Side-chain edits to a minibinder against an HTH cro/C1-type domain-containing protein

An arginine-rich surface poses a problem of solvation: a binder that covers charged groups displaces their water and must offer something in return. The site considered here, on an HTH cro/C1-type domain-containing protein, is largely helical and mixes arginines with glutamates, small polar residues and a few hydrophobic side chains. All structures and binding outcomes below are computational estimates, and none has been measured.

Target sequence: MMVLLRHLLGDVLRRLRQRQGRTLREVSADARVSLGYLSEVERGQKEASSELLSSICGALGVPLSQVLREVSDQLALAELQEAALLEDAVSGDPDPARDLGITRVPDRVPQVADMAGV

Starting binder, 86 residues: PPPSSPPYIEVDITSEGGVVDLVVIPSRGVPPELILEYMVVYTEILRRLGARVLADPPYPGEESEEERDELEKIFEEYKKIIKALQ

Predicted starting complex, target first:
Amino acid sequence: MMVLLRHLLGDVLRRLRQRQGRTLREVSADARVSLGYLSEVERGQKEASSELLSSICGALGVPLSQVLREVSDQLALAELQEAALLEDAVSGDPDPARDLGITRVPDRVPQVADMAGV
Amino acid sequence: PPPSSPPYIEVDITSEGGVVDLVVIPSRGVPPELILEYMVVYTEILRRLGARVLADPPYPGEESEEERDELEKIFEEYKKIIKALQ
Repeated sequence: MMVLLRHLLGDVLRRLRQRQGRTLREVSADARVSLGYLSEVERGQKEASSELLSSICGALGVPLSQVLREVSDQLALAELQEAALLEDAVSGDPDPARDLGITRVPDRVPQVADMAGV
Repeated sequence: PPPSSPPYIEVDITSEGGVVDLVVIPSRGVPPELILEYMVVYTEILRRLGARVLADPPYPGEESEEERDELEKIFEEYKKIIKALQ
């Protein structure tokens, strides 16, 4: 897989926390994980077990199914973009309207301000 | 000049609905005053752009109790500076 699933999952969790206006400290305390652990999960640097994911979702007050659906939507969008690039190369055009209802982009492109070094 | 590579500070910023999450992750060996400077400068820039900034203590990942205590002191000083700039 070109896109690491843990990065998509972490990004969804982070954005859900931001929508609630809550800090890493607040959510990690509720989930009974260290702040550093939650930060690494959100940034895709650690994989959370099913148990820890449940705890984090419980702390966020959202069902795990909602998180997984958002991850699935982001993954499907990435797969659709890859398929569209291949279709341009082959000059075939599938029915583009078939999947519009699946694409859920809650916000625009995530802000990437991770500048390597200073 | 900064320390020779590999010391670095990662600044991870994401925006959602006018709320900006600022996460500062220093590598080991970064001087405390530089960590503090990054946190303050980025917060002030974001506030001037109209963002509500969510900030947490800086976290390098796996740190000792002493390192964690030092990072918490940096965060307390950061909060004092930001409040004074209000």

Each mutant is made from, and compared with, the current lead, which at first is the starting binder.

(1) Binder Glu62, a loop residue that forms a salt bridge with target Lys46, is changed to Ala. The edit is predicted to impair binding severely, and no reliable bound structure emerges. Alanine has neither charge nor reach, so the loop probably loses a polar anchor.

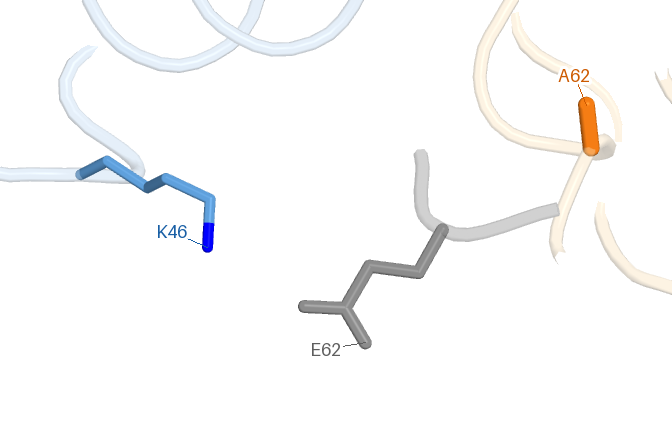
Binder Glu62 to Ala near target Lys46, with the old side chain gray, the new one orange and target residues blue, as in every close-up. Each close-up shows one of several predicted models, with close polar atoms joined by dashes; the discussion ignores those that don't recur across predictions.

(2) In the binder's first strand, Thr14 is changed to Ser. The threonine lies against target Arg14 and hydrogen-bonds to both it and Gln18. Computed binding goes up, and this mutant becomes the current lead. Serine keeps the contact with target Arg14 and the bonds to Gln18, but gives up the hydrogen bond to Arg14. The binder settles differently, perhaps because losing a methyl group gives the strand more freedom.

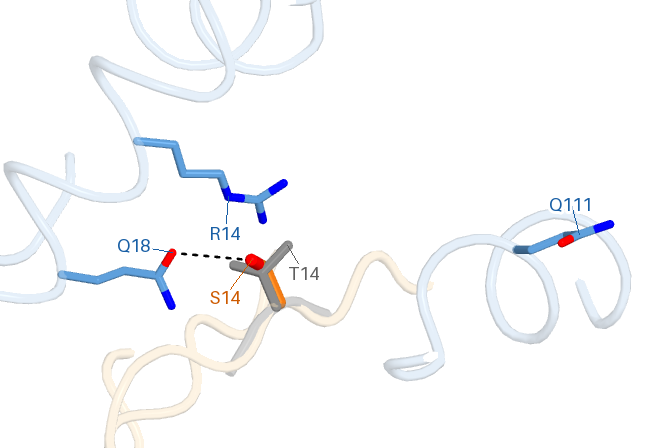
Binder Thr14 to Ser, with target Arg14, Gln18 and Gln111.

(3) Further along that strand, binder Glu16 is changed to Asp. The glutamate rests against target Arg15, Gln18 and Arg19, making a salt bridge with the last. The predicted effect is strongly negative, leaving the binder without a dependable placement. Aspartate retains the charge but is one methylene shorter, which may matter in this particular background.

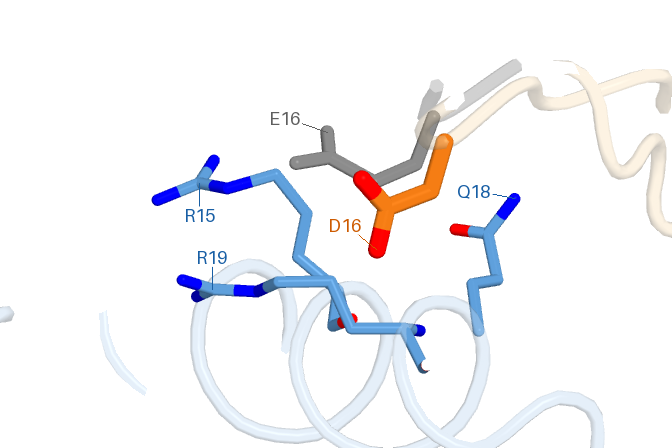
Binder Glu16 to Asp, with target Arg15, Gln18 and Arg19.

(4) Two binder edits are combined, Ile13 to Val in the first strand and Leu54 to Glu in the third. Ile13 has no persistent target contact, whereas Leu54 lies against target Gln18 and Gly21. Computed binding falls steeply, and the arrangement of the complex becomes uncertain. Placing a charge where a hydrophobic side chain covered the target is a plausible cause, although the edits cannot be separated.

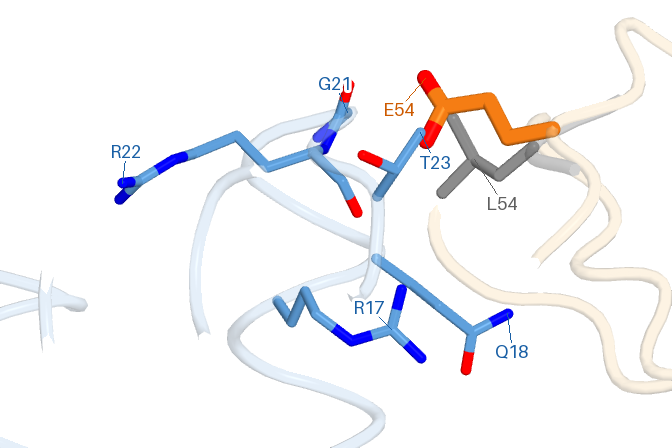
Binder Leu54 to Glu, with target Arg17, Gln18, Gly21, Arg22 and Thr23.

(5) Binder Asp21, in the second strand, is changed to Leu. Its carboxylate forms salt bridges with target Arg14 and Arg17, touches Gln18 and sits near the like charge of Glu42. The edit is predicted to be highly deleterious, with no well-defined complex. Leucine would remove any repulsion from target Glu42, but leaving the arginines without a counter-charge apparently costs far more.

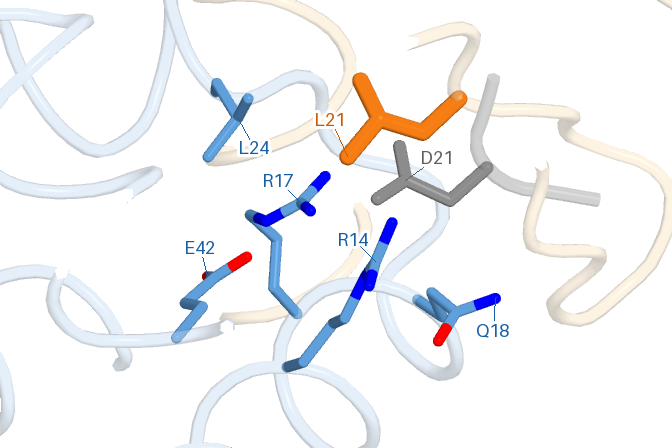
Binder Asp21 to Leu, with target Arg14, Arg17, Gln18, Leu24 and Glu42.

(6) The same arginine-bridging residue, binder Asp21, is next changed to Arg. Computed binding drops sharply, and the binder cannot be placed reliably. A positive side chain could in principle pair with target Glu42, but it would also face Arg14 and Arg17. Together with the leucine mutant, this suggests that the position needs a negative charge.

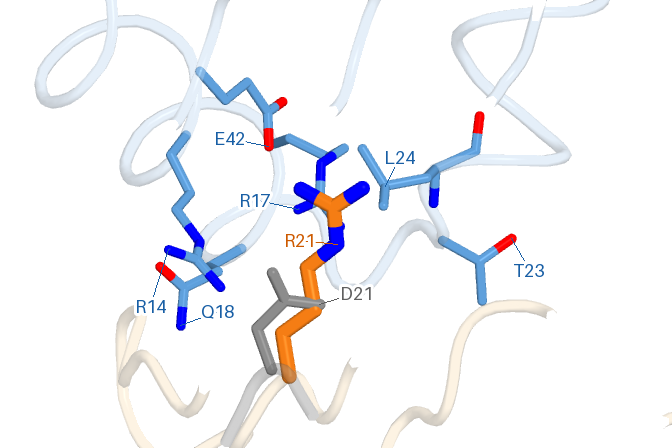
Binder Asp21 to Arg, with target Arg14, Arg17, Gln18, Thr23, Leu24 and Glu42.

(7) In the binder's second helix, Phe75, which leans on target Arg25, is changed to Leu. The edit is predicted to improve binding and is carried forward. Leucine still meets target Arg25, but the binder repositions: its Val23 gains contact with target Leu24, and its Pro58 with target Leu35 and Ser39. Meanwhile, binder Asp56 and Pro57 leave target Leu35, and Pro57 also leaves target Arg25. The benefit may lie in this redistribution more than in the leucine's own contact.

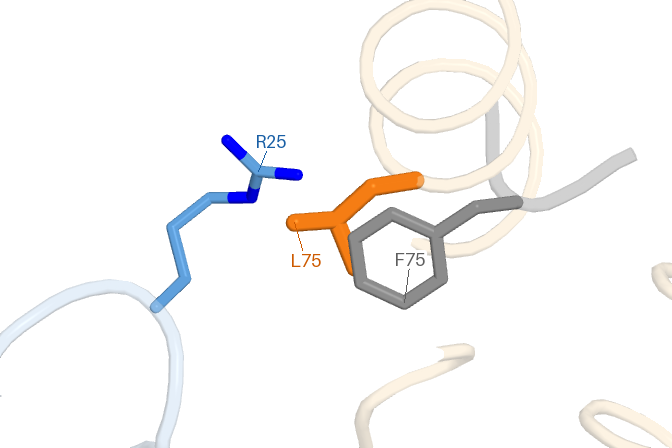
Binder Phe75 to Leu, with target Arg25.

(8) Binder Asp56, in the third strand, is changed to Val. The aspartate sits against target Thr23 and Leu24 and hydrogen-bonds to the backbone of Leu24 and Arg25. A large negative effect is predicted, and no credible binding mode is found. A carboxylate is well suited to accepting bonds from exposed backbone amides, which valine would probably cover without satisfying.

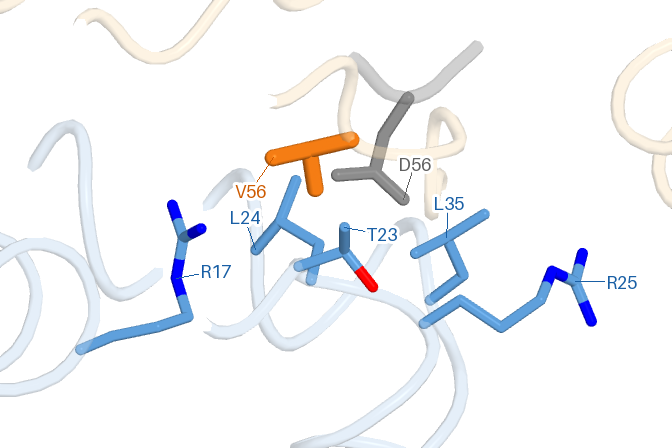
Binder Asp56 to Val, with target Arg17, Thr23, Leu24, Arg25 and Leu35.

(9) Binder Leu54, which now lies along the target loop of Gly21, Arg22 and Thr23, is changed to Ser. This is predicted to impair binding greatly, and the docking becomes unreliable. Because the edit stands alone, it implicates position 54 directly. The results for serine and, less cleanly, glutamate both fit a need for nonpolar bulk here.

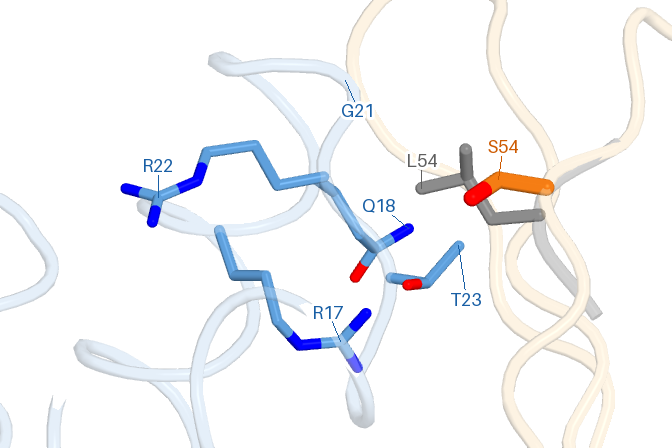
Binder Leu54 to Ser, with target Arg17, Gln18, Gly21, Arg22 and Thr23.

(10) This mutant pairs binder Val19 to Ile, in the second strand, with Arg68 to Glu, in the second helix. Val19 makes a backbone hydrogen bond with target Gln18, and Arg68 only grazes target Arg25. The pair is predicted to be strongly deleterious and yields no trustworthy complex. The contacts do not explain this, since isoleucine keeps the same backbone and glutamate might be expected to suit an arginine neighbor.

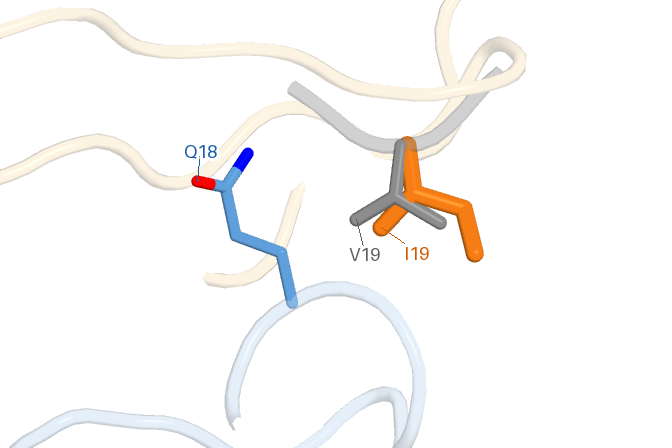
Binder Val19 to Ile, with target Gln18.

(11) Binder Glu16 to Asp is now combined with Arg68 to Glu. Glu16 still touches target Arg15 and Gln18 and pairs with Arg19, while Arg68 lies at the fringe of target Arg25. Computed binding goes down markedly, with no convincing bound arrangement. Both mutants carrying Glu68 thus fare badly, but each has a second edit, so the charge reversal cannot be singled out.

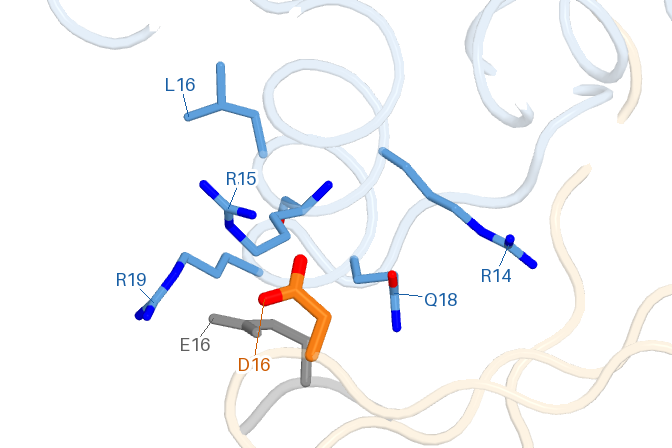
Binder Glu16 to Asp, with target Arg14, Arg15, Leu16, Gln18 and Arg19.

(12) Binder Glu16 to Asp is next paired with Pro58 to Val in the third strand. Glu16 has the contacts just described, and Pro58 rests on target Leu35 and Ser39. The combination is predicted to be beneficial, and both edits enter the current lead. Asp16 keeps the salt bridge to target Arg19 and the contact with Arg15, though not that with Gln18. Val58 lightly brushes target Leu24, Leu35, Gly36 and Ser39. The shorter acid is therefore acceptable in some contexts. Removing the proline ring may let the backbone accommodate it, but valine is never tested alone.

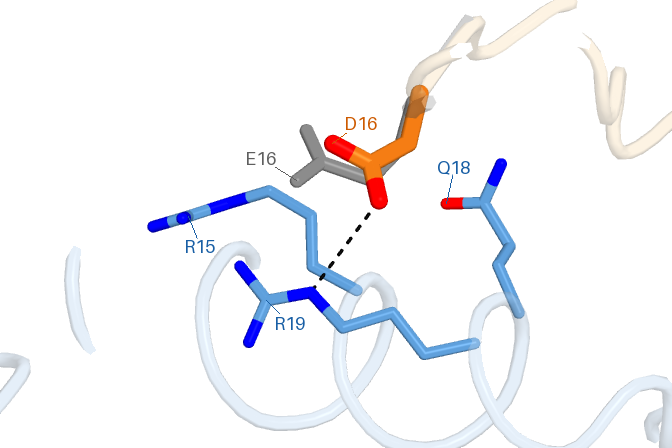
Binder Glu16 to Asp, with target Arg15, Gln18 and Arg19.

(13) The binder's second helix receives Glu72 to Leu and Leu75 to Phe, the latter restoring the starting residue. Glu72 lies against target Arg25 and forms a salt bridge with it, while Leu75 by now touches it only faintly. The predicted effect is positive, and both edits are kept. Leu72 stays against target Arg25, and Phe75 makes glancing contact with Thr23 and Arg25. The salt bridge is thus dispensable here, perhaps because the arginine's aliphatic stem offers a surface for leucine. Neither edit can take sole credit, and the preference at position 75 seems to depend on its surroundings.

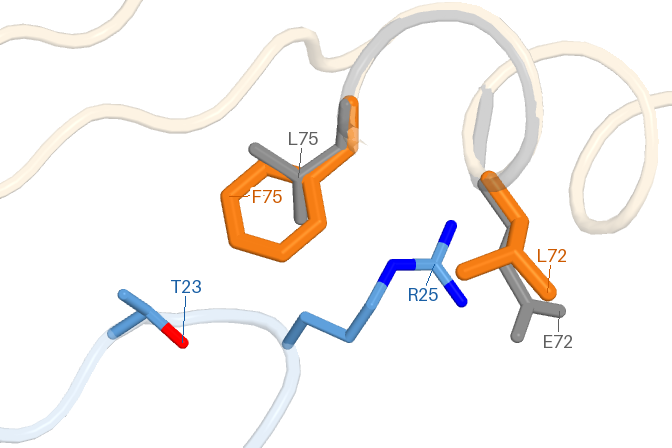
Binder Glu72 to Leu and Leu75 to Phe, with target Thr23 and Arg25.

(14) Binder Val58 is changed to Gln and, in the adjoining loop, Pro60 to Asn. The valine skims target Leu24, Leu35, Gly36 and Ser39, and the proline is marginally in contact with target Glu40. These edits are predicted to impair binding heavily, and the complex is no longer well defined. A polar amide may sit poorly beside the target's leucines, or losing the proline may loosen the loop.

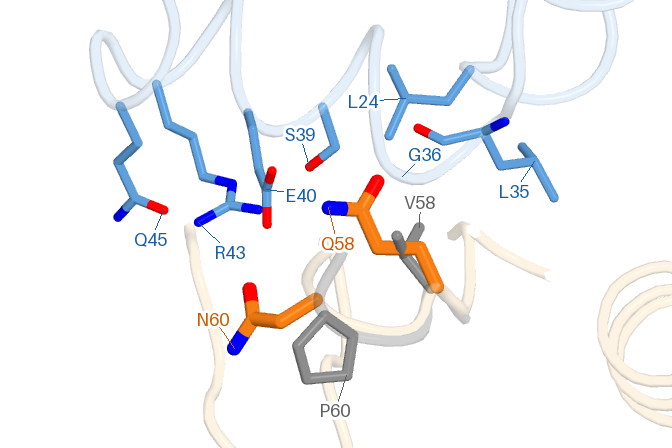
Binder Val58 to Gln and Pro60 to Asn, with target Leu24, Leu35, Gly36, Ser39, Glu40, Arg43 and Gln45.

(15) Binder Asp12 to Lys, in the first strand, is combined with Asp56 to Pro. Asp12 forms a salt bridge with target Arg14 and touches Arg43, while Asp56 bonds to the backbone of target Leu24 and Arg25. Computed binding collapses, leaving no dependable structure. Either edit could suffice: lysine brings a positive charge toward arginines, and proline, like valine before it, has no side-chain acceptor for the backbone amides.

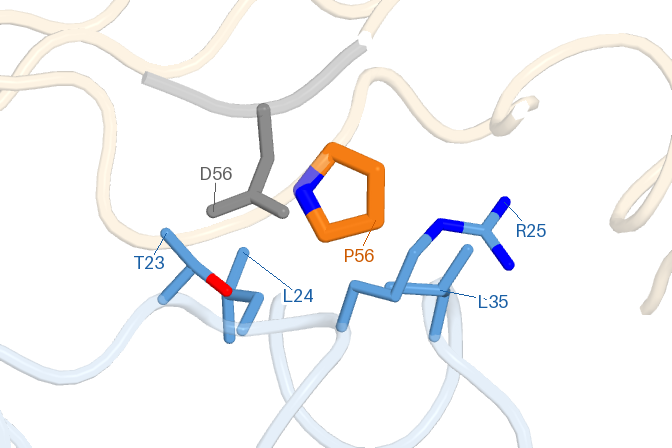
Binder Asp56 to Pro, with target Thr23, Leu24, Arg25 and Leu35.

(16) Binder Ser15, a first-strand residue in slight contact with target Gln18, is changed to Met. The edit is predicted to be neutral, so the current lead stands. Methionine makes the same slight contact, suggesting that its extra length adds little to the interface.

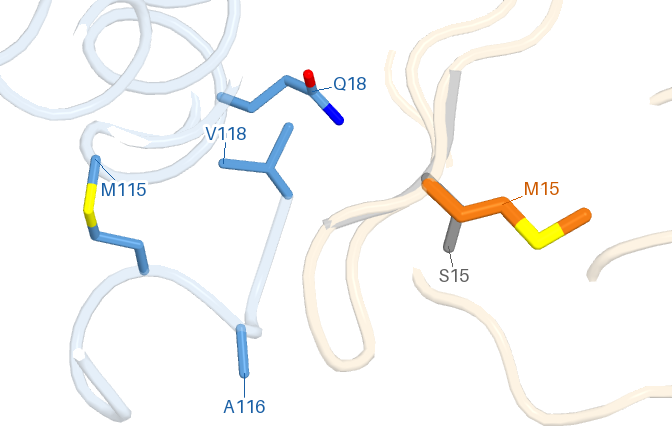
Binder Ser15 to Met, with target Gln18, Met115, Ala116 and Val118.

(17) Binder Glu63 is changed to Val. This loop residue lies against target Ser34 and Leu35 and hydrogen-bonds to the backbone of Leu35 and Gly36. The predicted effect is large and negative. Valine keeps no lasting target contact, and the binder moves. Its Val58 gains contact with target Leu35, but its Glu62 parts from target Ser34 and Tyr37, and its Arg68 loses a backbone hydrogen bond with target Arg25. The carboxylate probably secures the loop by capping the start of a target helix.

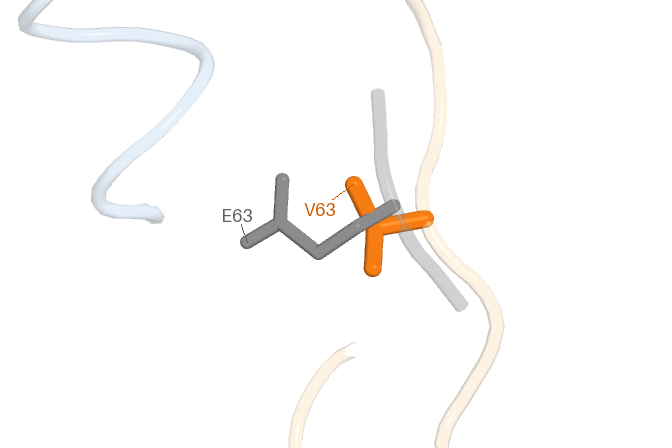
Binder Glu63 to Val, shown without target residues.

(18) Binder Ile13, in the first strand and still without a persistent target contact, is changed to Arg. Computed binding goes down substantially. Arginine finds no steady partner either, yet the binder is displaced: its Asp16 leaves target Arg15, and its Val19 and Leu54 lose their interactions with target Gln18. The effect appears indirect, perhaps arising from disturbed packing within the binder.

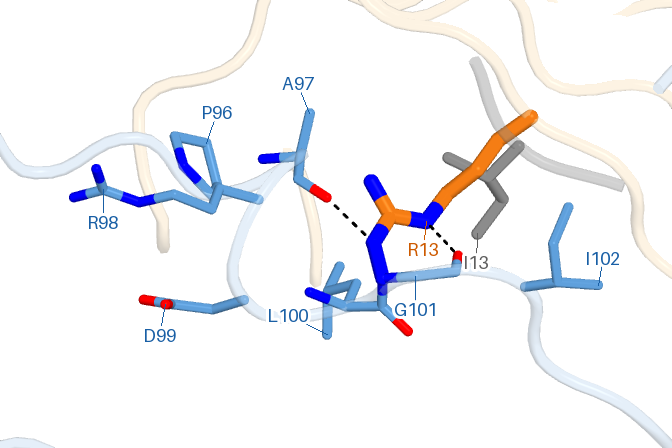
Binder Ile13 to Arg, with target residues Pro96 to Ile102.

The best design overall is mutant 13, which differs from the start by Thr14 to Ser, Glu16 to Asp, Pro58 to Val and Glu72 to Leu. Its predicted binding is far better than that of the starting binder, and its interface is modelled with confidence.

Final sequence: PPPSSPPYIEVDISSDGGVVDLVVIPSRGVPPELILEYMVVYTEILRRLGARVLADPVYPGEESEEERDELLKIFEEYKKIIKALQ

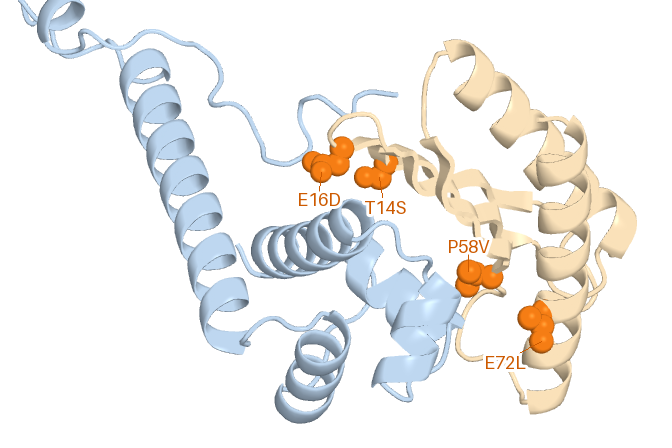
The final complex, with the target pale blue, the binder pale orange and side chains that differ from the start as orange spheres.

The predictions favor a binder that presents carboxylates to two kinds of partner. The first is the target's arginine cluster, where binder Asp21 bridges Arg14 and Arg17, binder Asp12 pairs with Arg14, and an acid at binder position 16, its best length dependent on context, meets Arg19. The second is exposed target backbone, engaged by binder Asp56 at Leu24 and Arg25 and by binder Glu63 at Leu35 and Gly36. Binder Glu62 is also worth keeping, although it ends up against target Ser34 and Tyr37 instead of Lys46.

Around these anchors, the predictions favor a small hydroxyl side chain at binder position 14 and nonpolar bulk at 54, beside target Gln18 and Gly21. With less certainty, because they arrive in paired edits, they also favor valine at binder position 58 and leucine at 72. Binder position 15 tolerates either serine or methionine. The changes to avoid are removing the carboxylate at binder position 21, 56, 62 or 63, directing positive charge at the arginine cluster, making position 54 small and polar, and putting arginine at position 13, which is predicted to be costly even without a steady contact to the target.